Changes to an antibody Fv designed against a FeoA-like domain

The target is a bacterial ferrous iron transporter FeoA-like domain-containing protein.

Target sequence: MASLSQLQVGQSARVDAIAGDTTLGQRLMALGLLPGTQLSVIRVAPLGDPITIETHGGQLSLRRADAQHVTVTVDPAQ

Starting Fv, with each chain numbered sequentially: VH: EVQLVQSGPELKKPGASVKVSCKASGYTFTSHLINWVRQAPGQGLEWMGWINAYKGKTTYADDFKGRFVFSLDTSVSTAYLQISSLKAEDTAVYYCEREGEEPNWGQGTLVTVSS VL: DIQVTQSPSSLSASVGDRVTITCITSTDVFDYLNWYQQKPGKVPKLLISGASKLVPGVPSRFSGSGSGTDFTLTISSLQPEDVATYYCLQLDPTQDTFGQGTKVEIK

Predicted structure:
């Protein structure tokens, strides 16, 4: 189990669950982060925030503080 | 220590090609992306795009789609910018930058295109 | 495309003066905006990340503020070594955009 906030540029993963209160979870799901979503980290901004991920529905930037509530299964390195 | 060392200045004629290198050291090359930034003489900074060293995926700013090509040689931890069909307005300093938590800039490469 | 309008394009001030530089973006970019300093003949240097986070080692007279579309870089007391061109950089998920730059000089 890993947190989305721990991923590096070039890593991809599948969303397992979204932890946190109902408001945060609903907000993240409305942005397209649902259990089963495949994502990859495409950039990390200076000083570590925000991170930008790519999903089927497009690209999304979020702070590591929000990303820490998203648990993922990291894909094997290629 | 993270370092990005760029190739030396180039003087080219219109219509020629140039390949600028950016050799990286002090980190795992495939774990960070490289931005390319242009600065024409007396002008501001222009973001050109990036290349992801992990998979070689590229993104180009709209004004740099076509004649500008980013590439990599991971065996020597080097990123490349190739410019084809050079025009006088391509005269500029070209920077590479490693993006990430601790960004680092190359020293810049002056490309001069003159008849 | 996100437009970034930086103002003024140049300014001249005395040592000790308070200097403000603004960037306005065409869309809400939250606080995903950086400030860079470029001294003559030098490579750009990051001063402020995330609109307001001062990079370690940057003098405390530099500060950044704003969110959404309106952003400000402030130099509380201009020093001779602050002669430079300053750029904001808006970070978009797919494309970044620099402001045009603000050239700061001493009177």
């Amino acid at each position: 189990m890993a947190s989305l906030s721990q991923l590096q540029v070039g890593q991809s993963a599948r969303v397992d669950a979204i932890a946190g209160d109902t408001t945060l979870g609903q907000r993240l799901m409305a942005l397209g982060l649902l259990p089963g979503t495949q994502l990859s980290v495409i950039r990390v901004a200076p000083l570590g925030d925000p991170i930008t991920i790519e999903t089927h529905g497009g690209q999304l930037s979020l702070r590591r503080a929000d990303a820490q509530h998203v648990t993922v299964t990291v894909d094997p390195a290629q | 220590e993270v370092q990005l060392v760029q190739s030396g200045p180039e003087l080219k004629k219109p219509g020629a090609s140039v390949k600028v290198s950016c050799k990286a050291s002090g980190y795992t090359f495939t774990s960070h992306l490289i931005n390319w930034v242009r600065q024409a003489p007396g002008q501001g900074l222009e973001w050109m795009g990036w290349i992801n060293a992990y998979k070689g995926k590229t993104t180009y700013a709209d004004d740099f789609k076509g004649r500008f090509v980013f590439s990599l040689d991971t065996s020597v931890s080097t990123a490349y910018l190739q410019i084809s069909s050079l025009k006088a307005e391509d005269t500029a300093v070209y920077y590479c930058e490693r993006e990430g938590e601790e960004p680092n800039w190359g020293q810049g490469t002056l490309v001069t295109v003159s008849s | 495309d996100i437009q970034v309008t930086q103002s003024p394009s140049s300014l001249s001030a005395s040592v000790g003066d308070r200097v403000t530089i603004t960037c306005i973006t065409s869309t809400d970019v939250f606080d995903y905006l950086n400030w860079y300093q470029q001294k003559p003949g030098k490579v750009p240097k990051l001063l402020i990340s995330g609109a307001s986070k001062l990079v370690p080692g940057v003098p405390s007279r530099f500060s950044g503020s704003g969110s959404g579309t309106d952003f400000t870089l402030t130099i509380s007391s201009l020093q001779p070594e602050d002669v430079a061109t300053y750029y904001c950089l808006q970070l978009d998920p797919t494309q970044d955009t620099f402001g045009q730059g603000t050239k700061v000089e001493i009177k």

Every structure and effect on binding described here is a computed prediction rather than a measurement.

The first trial changes heavy-chain glutamate 101 to tryptophan, which is predicted to produce looser binding than the starting design, the initial baseline. In CDR-H3, Glu101 forms a salt bridge with target Arg64, lies against Leu47 and Gly48, and shares a backbone hydrogen bond with Leu47. The variant cannot be placed reliably, though leaving Arg64 without an acidic partner is a plausible cost.

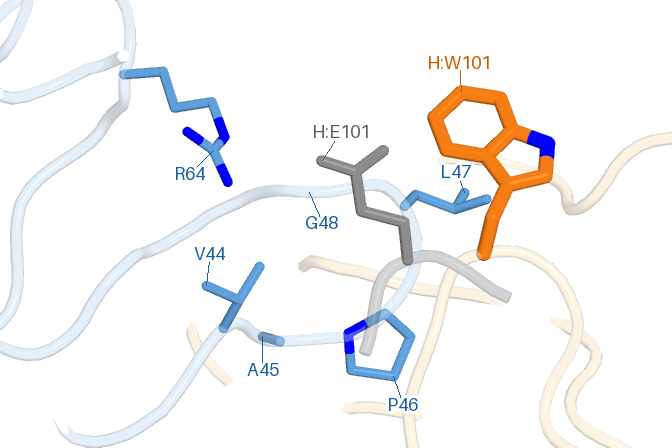
Heavy-chain glutamate 101 (old, gray) to tryptophan (new, orange), laid onto the earlier pose, with target Leu47, Gly48 and Arg64 in blue. Dashes in these pictures mark polar contacts in a single prediction; the text follows the consensus of the predictions, so the two can differ.

Changing heavy-chain leucine 33 to valine, heavy-chain lysine 57 to glutamine and light-chain tyrosine 32 to phenylalanine together is predicted to strengthen binding. Val33 in CDR-H1 keeps the contact with target Arg43, while Gln57 in CDR-H2 gives up the salt bridge to target Glu54. Phe32 in CDR-L1 still covers target Pro50 and Ser61 and now reaches Arg63. Their contributions cannot be separated here, and all three enter the baseline.

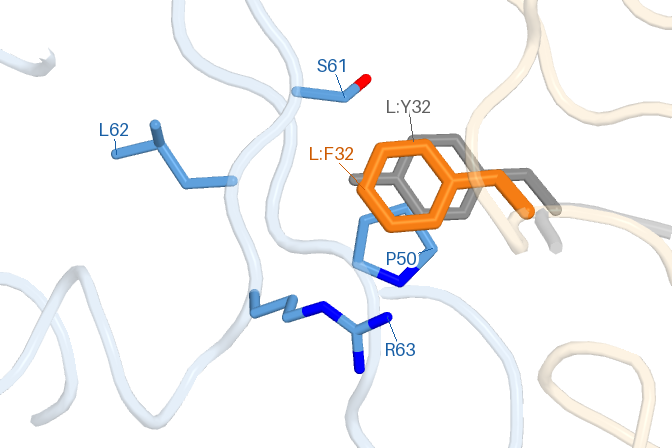
Light-chain tyrosine 32 to phenylalanine, with target Pro50, Ser61, Leu62 and Arg63.

With heavy-chain tyrosine 54 to histidine, heavy-chain glutamate 101 to tryptophan and light-chain lysine 53 to glutamate, the binder should hold the target more avidly than the baseline. His54 in CDR-H2 stays against target Gly10 but leaves Val9. Trp101 keeps the backbone bond to target Leu47 and rests on Leu47 and Gly48, losing the salt bridge to Arg64. Glu53 in CDR-L2 takes over that bridge and touches Leu47, although it now faces a like charge in target Asp49, the lysine's former partner. This handover may explain why a tryptophan that was unfavorable alone is accommodated here. All three changes are carried forward.

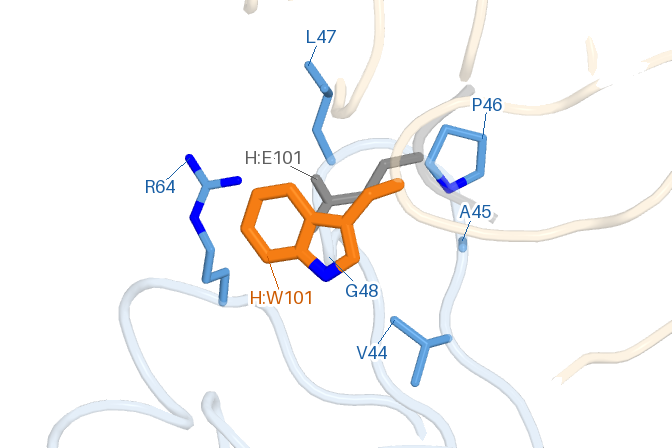
Heavy-chain glutamate 101 to tryptophan, with target Leu47, Gly48 and Arg64.

Heavy-chain glycine 100 to alanine produces tighter predicted binding and joins the baseline. Either residue only grazes the target from Val44 to Leu47, so the contacts do not explain the gain. Alanine allows fewer backbone conformations and may steady CDR-H3.

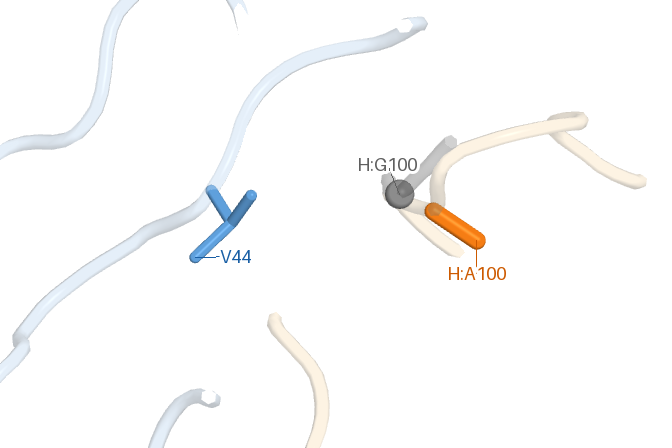
Heavy-chain glycine 100 to alanine, with target Val44.

In the next trial, heavy-chain proline 103 to alanine is predicted to weaken binding greatly. The proline lies against target Pro46, whereas alanine makes no lasting contact. Elsewhere in CDR-H3, Glu99 leaves target Val44, and Trp101 loses both its backbone bond to Leu47 and its contact with Gly48. The rigid ring therefore seems to position the loop as well as touch the target, and it is retained.

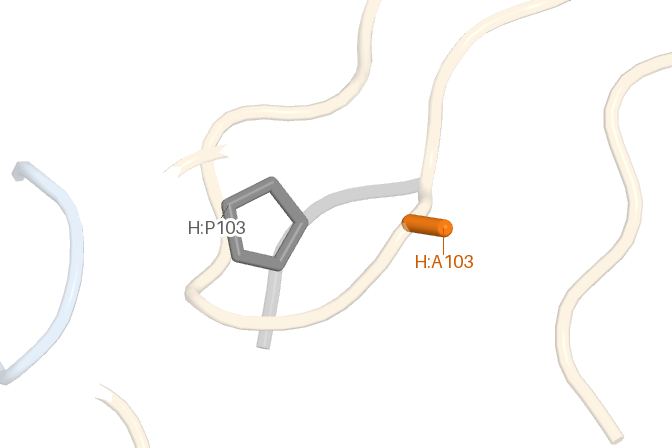
Heavy-chain proline 103 to alanine, with the old binder laid onto the new pose and no target residue close enough to draw.

The binder with light-chain threonine 94 to serine should bind about as avidly as the baseline. Removing the methyl group reduces this CDR-L3 residue's contact with target Gln59 to a glancing one, which apparently matters little. Threonine stays.

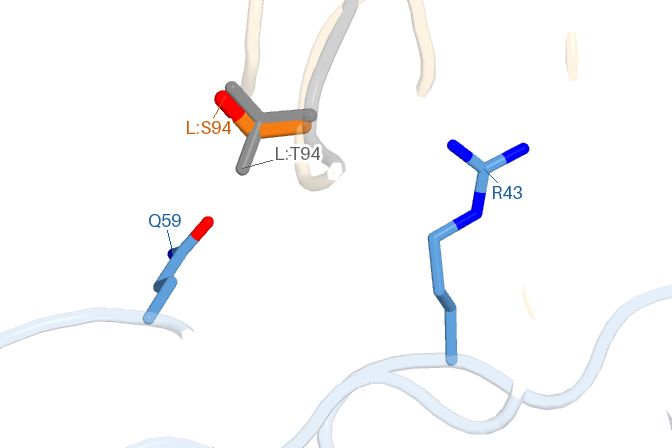
Light-chain threonine 94 to serine, with target Arg43 and Gln59.

Light-chain aspartate 96 to glutamate gives much looser predicted binding and is discarded. Both acids form a salt bridge from CDR-L3 to target Arg43, while heavy-chain Gln57 shifts from target Ile42 to a hydrogen bond with Glu54. These contacts hardly account for so large a loss, but the longer side chain may fit poorly beside the arginine.

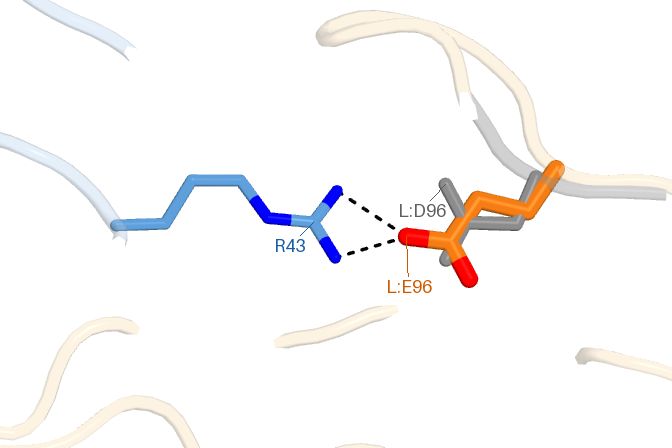
Light-chain aspartate 96 to glutamate, with target Arg43.

Returning light-chain phenylalanine 32 to tyrosine is predicted to weaken binding. Tyrosine keeps the contacts with target Pro50, Ser61 and Arg63 and adds a hydrogen bond to the Arg63 backbone, but no longer touches Leu62. The site appears to prefer a nonpolar side chain, perhaps because the new bond does not repay the cost of taking a hydroxyl out of water. Phe32 remains.

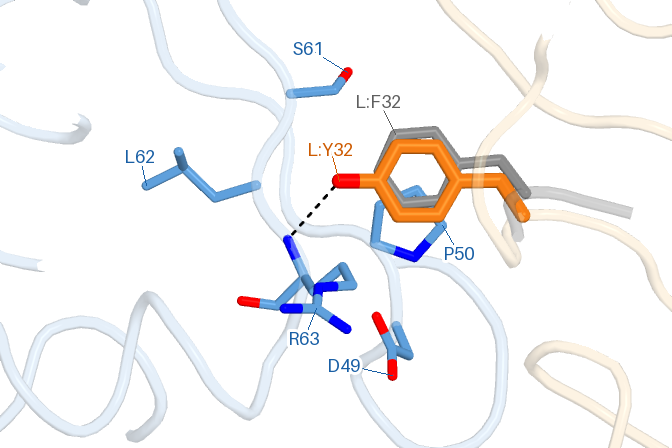
Light-chain phenylalanine 32 to tyrosine, with target Pro50, Ser61, Leu62 and Arg63.

With heavy-chain valine 33 to threonine, the binder should bind less avidly than the baseline. Threonine, similar in shape but polar, still meets target Arg43 and gains a hydrogen bond to the Ile42 backbone. However, heavy-chain Glu99 loses contact with target Val44 and Ala45, suggesting that the hydroxyl disturbs the surrounding fit. Valine is kept.

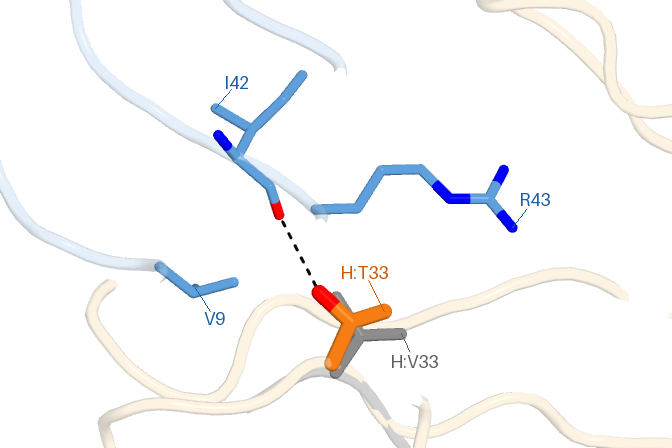
Heavy-chain valine 33 to threonine, with target Val9, Ile42 and Arg43.

Heavy-chain lysine 55 to arginine yields essentially equivalent predicted binding and is not adopted. The lysine, in CDR-H2, merely brushes target Ser40. Arginine also comes near Glu54 but forms no salt bridge, as befits a position at the edge of the interface.

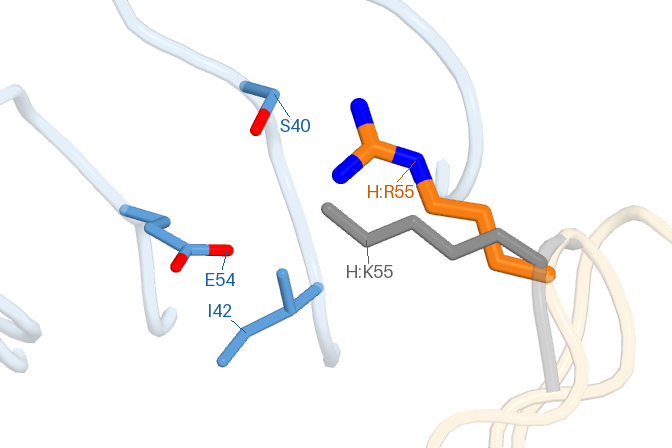
Heavy-chain lysine 55 to arginine, with target Ser40, Ile42 and Glu54.

Heavy-chain serine 31 to glycine, heavy-chain glutamine 57 to arginine and light-chain aspartate 96 to asparagine are together predicted to weaken binding severely. In the baseline, Ser31 skims target Val9, Gln57 rests on Ile42, and Asp96 pairs with Arg43. The variant has no dependable pose. Neutralizing a partner of Arg43 is a plausible cause, but no change is isolated, and none is kept.

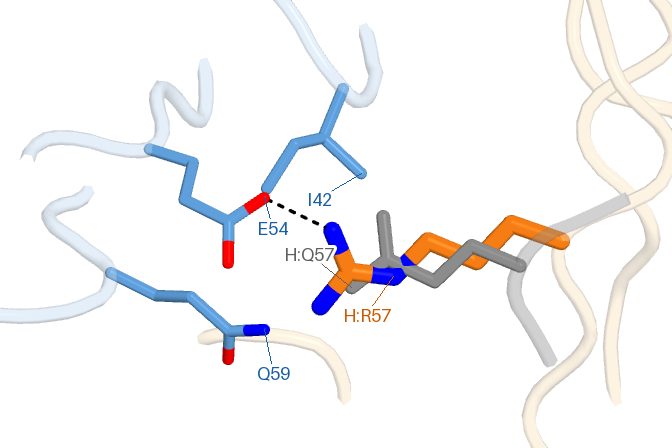
Heavy-chain glutamine 57 to arginine, with target Ile42, Glu54 and Gln59.

The binder with light-chain phenylalanine 32 to isoleucine should bind roughly as avidly as the baseline. Isoleucine holds target Pro50 and Arg63 but loses Ser61 and Leu62, while nearby light-chain Phe30 gains a backbone hydrogen bond to Arg63. Taken with the tyrosine trial, this suggests that nonpolar character matters more here than an aromatic ring. The baseline is unchanged.

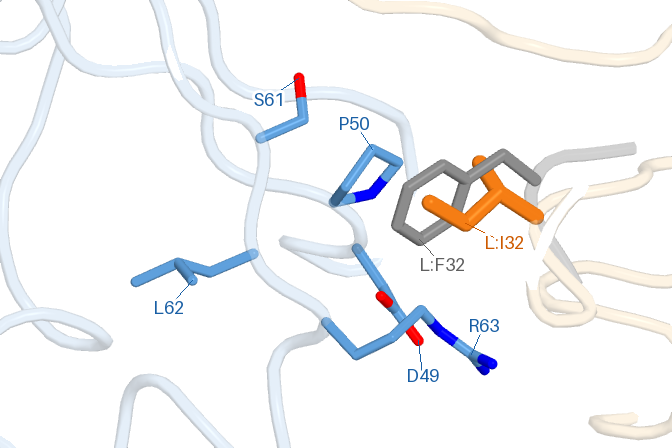
Light-chain phenylalanine 32 to isoleucine, with target Pro50, Ser61, Leu62 and Arg63.

Combining heavy-chain lysine 55 to asparagine, light-chain proline 56 to isoleucine and light-chain proline 93 to tyrosine produces far looser predicted binding. Lys55 and Pro56 have only marginal contact with target Ser40 and Leu47, respectively, whereas the backbone of Pro93 hydrogen-bonds to target Thr52. Replacing prolines could reshape the light-chain loops, but the variant's placement is too uncertain to assign a cause. The set is discarded.

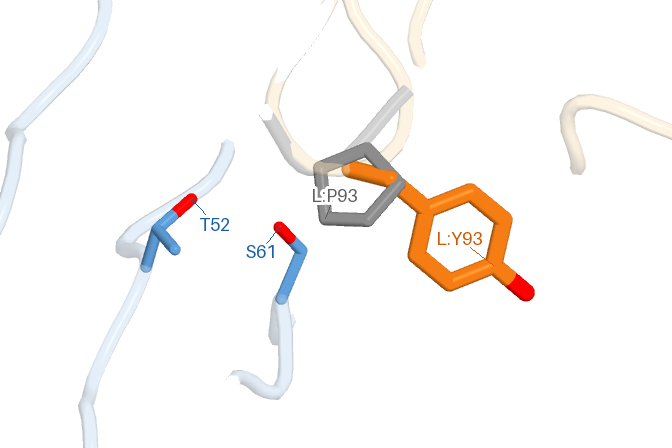
Light-chain proline 93 to tyrosine, with target Thr52 and Ser61.

Heavy-chain proline 103 to serine is predicted to weaken binding sharply, and proline again stays. No reliable pose emerges to show what becomes of the contact with target Pro46. Like alanine, serine lacks the ring's nonpolar surface and backbone constraint, and either loss could be responsible.

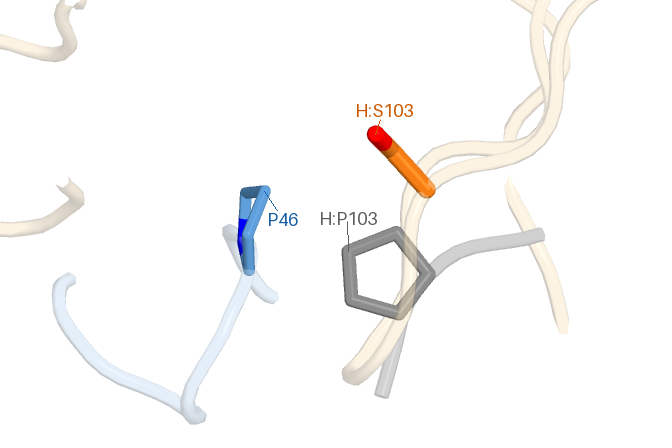
Heavy-chain proline 103 to serine, with target Pro46.

On returning heavy-chain histidine 54 to tyrosine, the binder should bind less avidly than the baseline. Both rings lie against target Gly10, and the only contact lost is between heavy-chain Gln57 and target Ile42. The contacts leave the reason unclear, although the smaller ring may sit more easily against the exposed glycine backbone. His54 is retained.

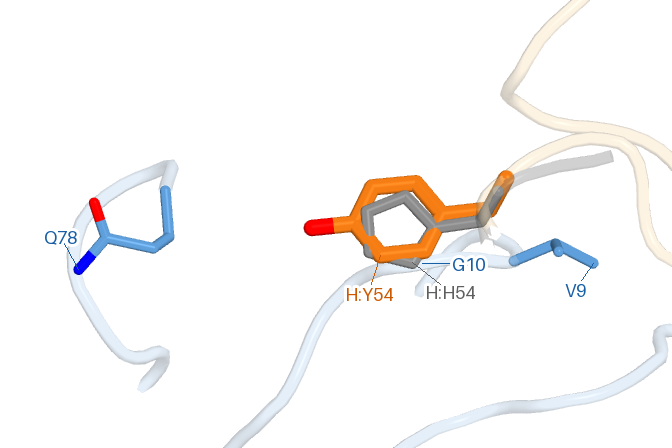
Heavy-chain histidine 54 to tyrosine, with target Val9, Gly10 and Gln78.

Light-chain aspartate 96 to tyrosine results in looser predicted binding, though the loss is smaller than with glutamate. Tyrosine replaces the salt bridge to target Arg43 with a hydrogen bond and close packing, and heavy-chain Asn35 also bonds to the arginine. These contacts may partly make up for the missing charge. Since the neutral ring fares better than the longer acid, fit seems to matter alongside charge, and aspartate stays.

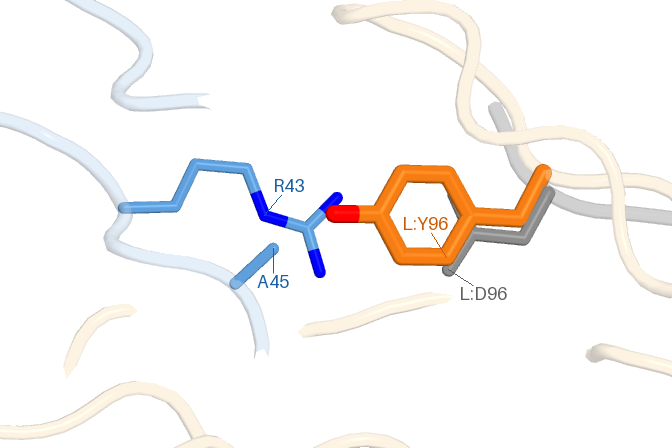
Light-chain aspartate 96 to tyrosine, with target Arg43 and Ala45.

Heavy-chain serine 31 to glycine, heavy-chain tryptophan 50 to glutamate and light-chain proline 93 to glutamate are jointly predicted to weaken binding greatly. Ser31 makes only slight contact with target Val9, but Trp50 in CDR-H2 covers Ile42 and Arg43, and the Pro93 backbone bonds to Thr52. Trading a broad aromatic surface for a charge could be costly, although the variant has no trustworthy pose and the changes cannot be judged separately. None is carried forward.

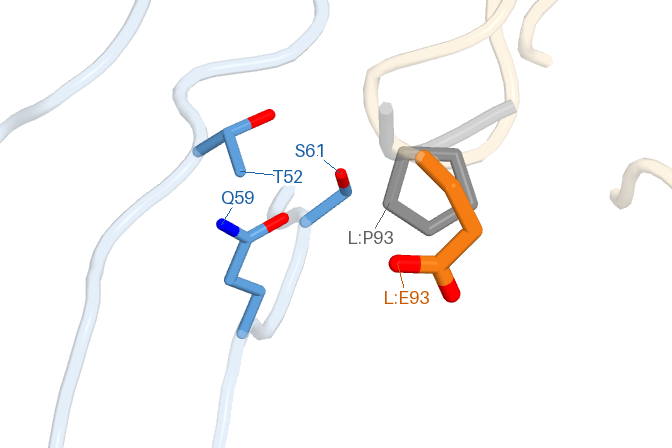
Light-chain proline 93 to glutamate, with target Thr52, Gln59 and Ser61.

The binder with light-chain serine 49 to glycine should bind more avidly than the baseline, and the change is adopted. This framework serine hydrogen-bonds to the backbone of target Pro46 and presses against Leu47, whereas glycine scarcely reaches Leu47. In exchange, light-chain Val55 meets target Leu47, light-chain Leu91 meets Pro50, and heavy-chain Gln57 moves from Ile42 to bond with Glu54. Removing the side chain may let the target loop settle closer against the light chain.

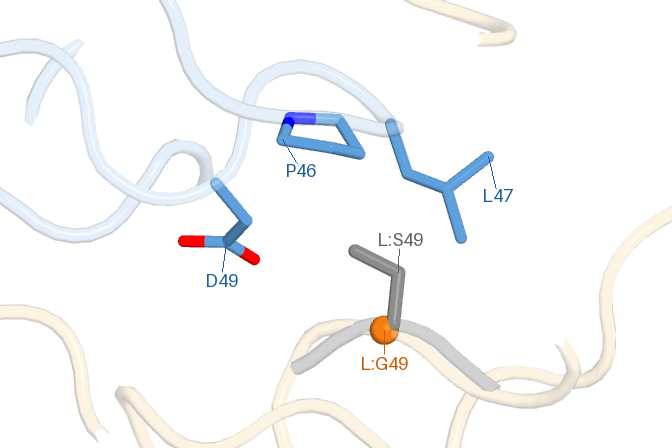
Light-chain serine 49 to glycine, with target Pro46, Leu47 and Asp49.

This design is the best overall, with a confidently modelled interface and far stronger predicted binding than the start. It carries heavy-chain Val33, His54, Gln57, Ala100 and Trp101, and light-chain Phe32, Gly49 and Glu53.

Final sequence: VH: EVQLVQSGPELKKPGASVKVSCKASGYTFTSHVINWVRQAPGQGLEWMGWINAHKGQTTYADDFKGRFVFSLDTSVSTAYLQISSLKAEDTAVYYCEREAWEPNWGQGTLVTVSS VL: DIQVTQSPSSLSASVGDRVTITCITSTDVFDFLNWYQQKPGKVPKLLIGGASELVPGVPSRFSGSGSGTDFTLTISSLQPEDVATYYCLQLDPTQDTFGQGTKVEIK

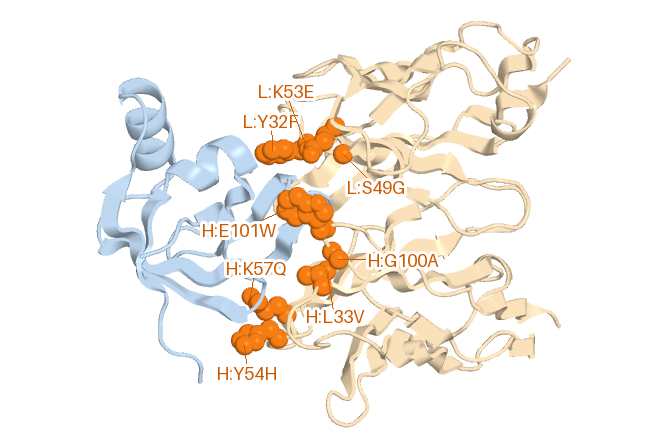
The final complex, with the target in pale blue, the binder in pale orange and the side chains that differ from the start as orange spheres.

For this target, the predictions favor acidic partners for its interface arginines. Arg43 pairs with heavy-chain Glu99 and light-chain Asp96, where the short acid is preferred, and is flanked by heavy-chain Val33 and Trp50. Arg63 pairs with light-chain Asp31, and Arg64 with light-chain Glu53.

Along the target loop from Pro46 to Pro50, they favor largely nonpolar surfaces: proline at heavy-chain 103, tryptophan at heavy-chain 101 in a design that supplies Arg64 with another acid, and phenylalanine or isoleucine at light-chain 32. Glycine is preferred at light-chain 49, alanine at heavy-chain 100 and, beside target Gly10, histidine at heavy-chain 54. Heavy-chain 55 and light-chain 94 tolerate the conservative changes tried.

The predictions argue most strongly against replacing heavy-chain Pro103 or lengthening light-chain Asp96 to glutamate. They also disfavor hydroxyl groups at heavy-chain 33 and light-chain 32 and 49, where the designs without them fare better despite giving up a hydrogen bond to the target backbone.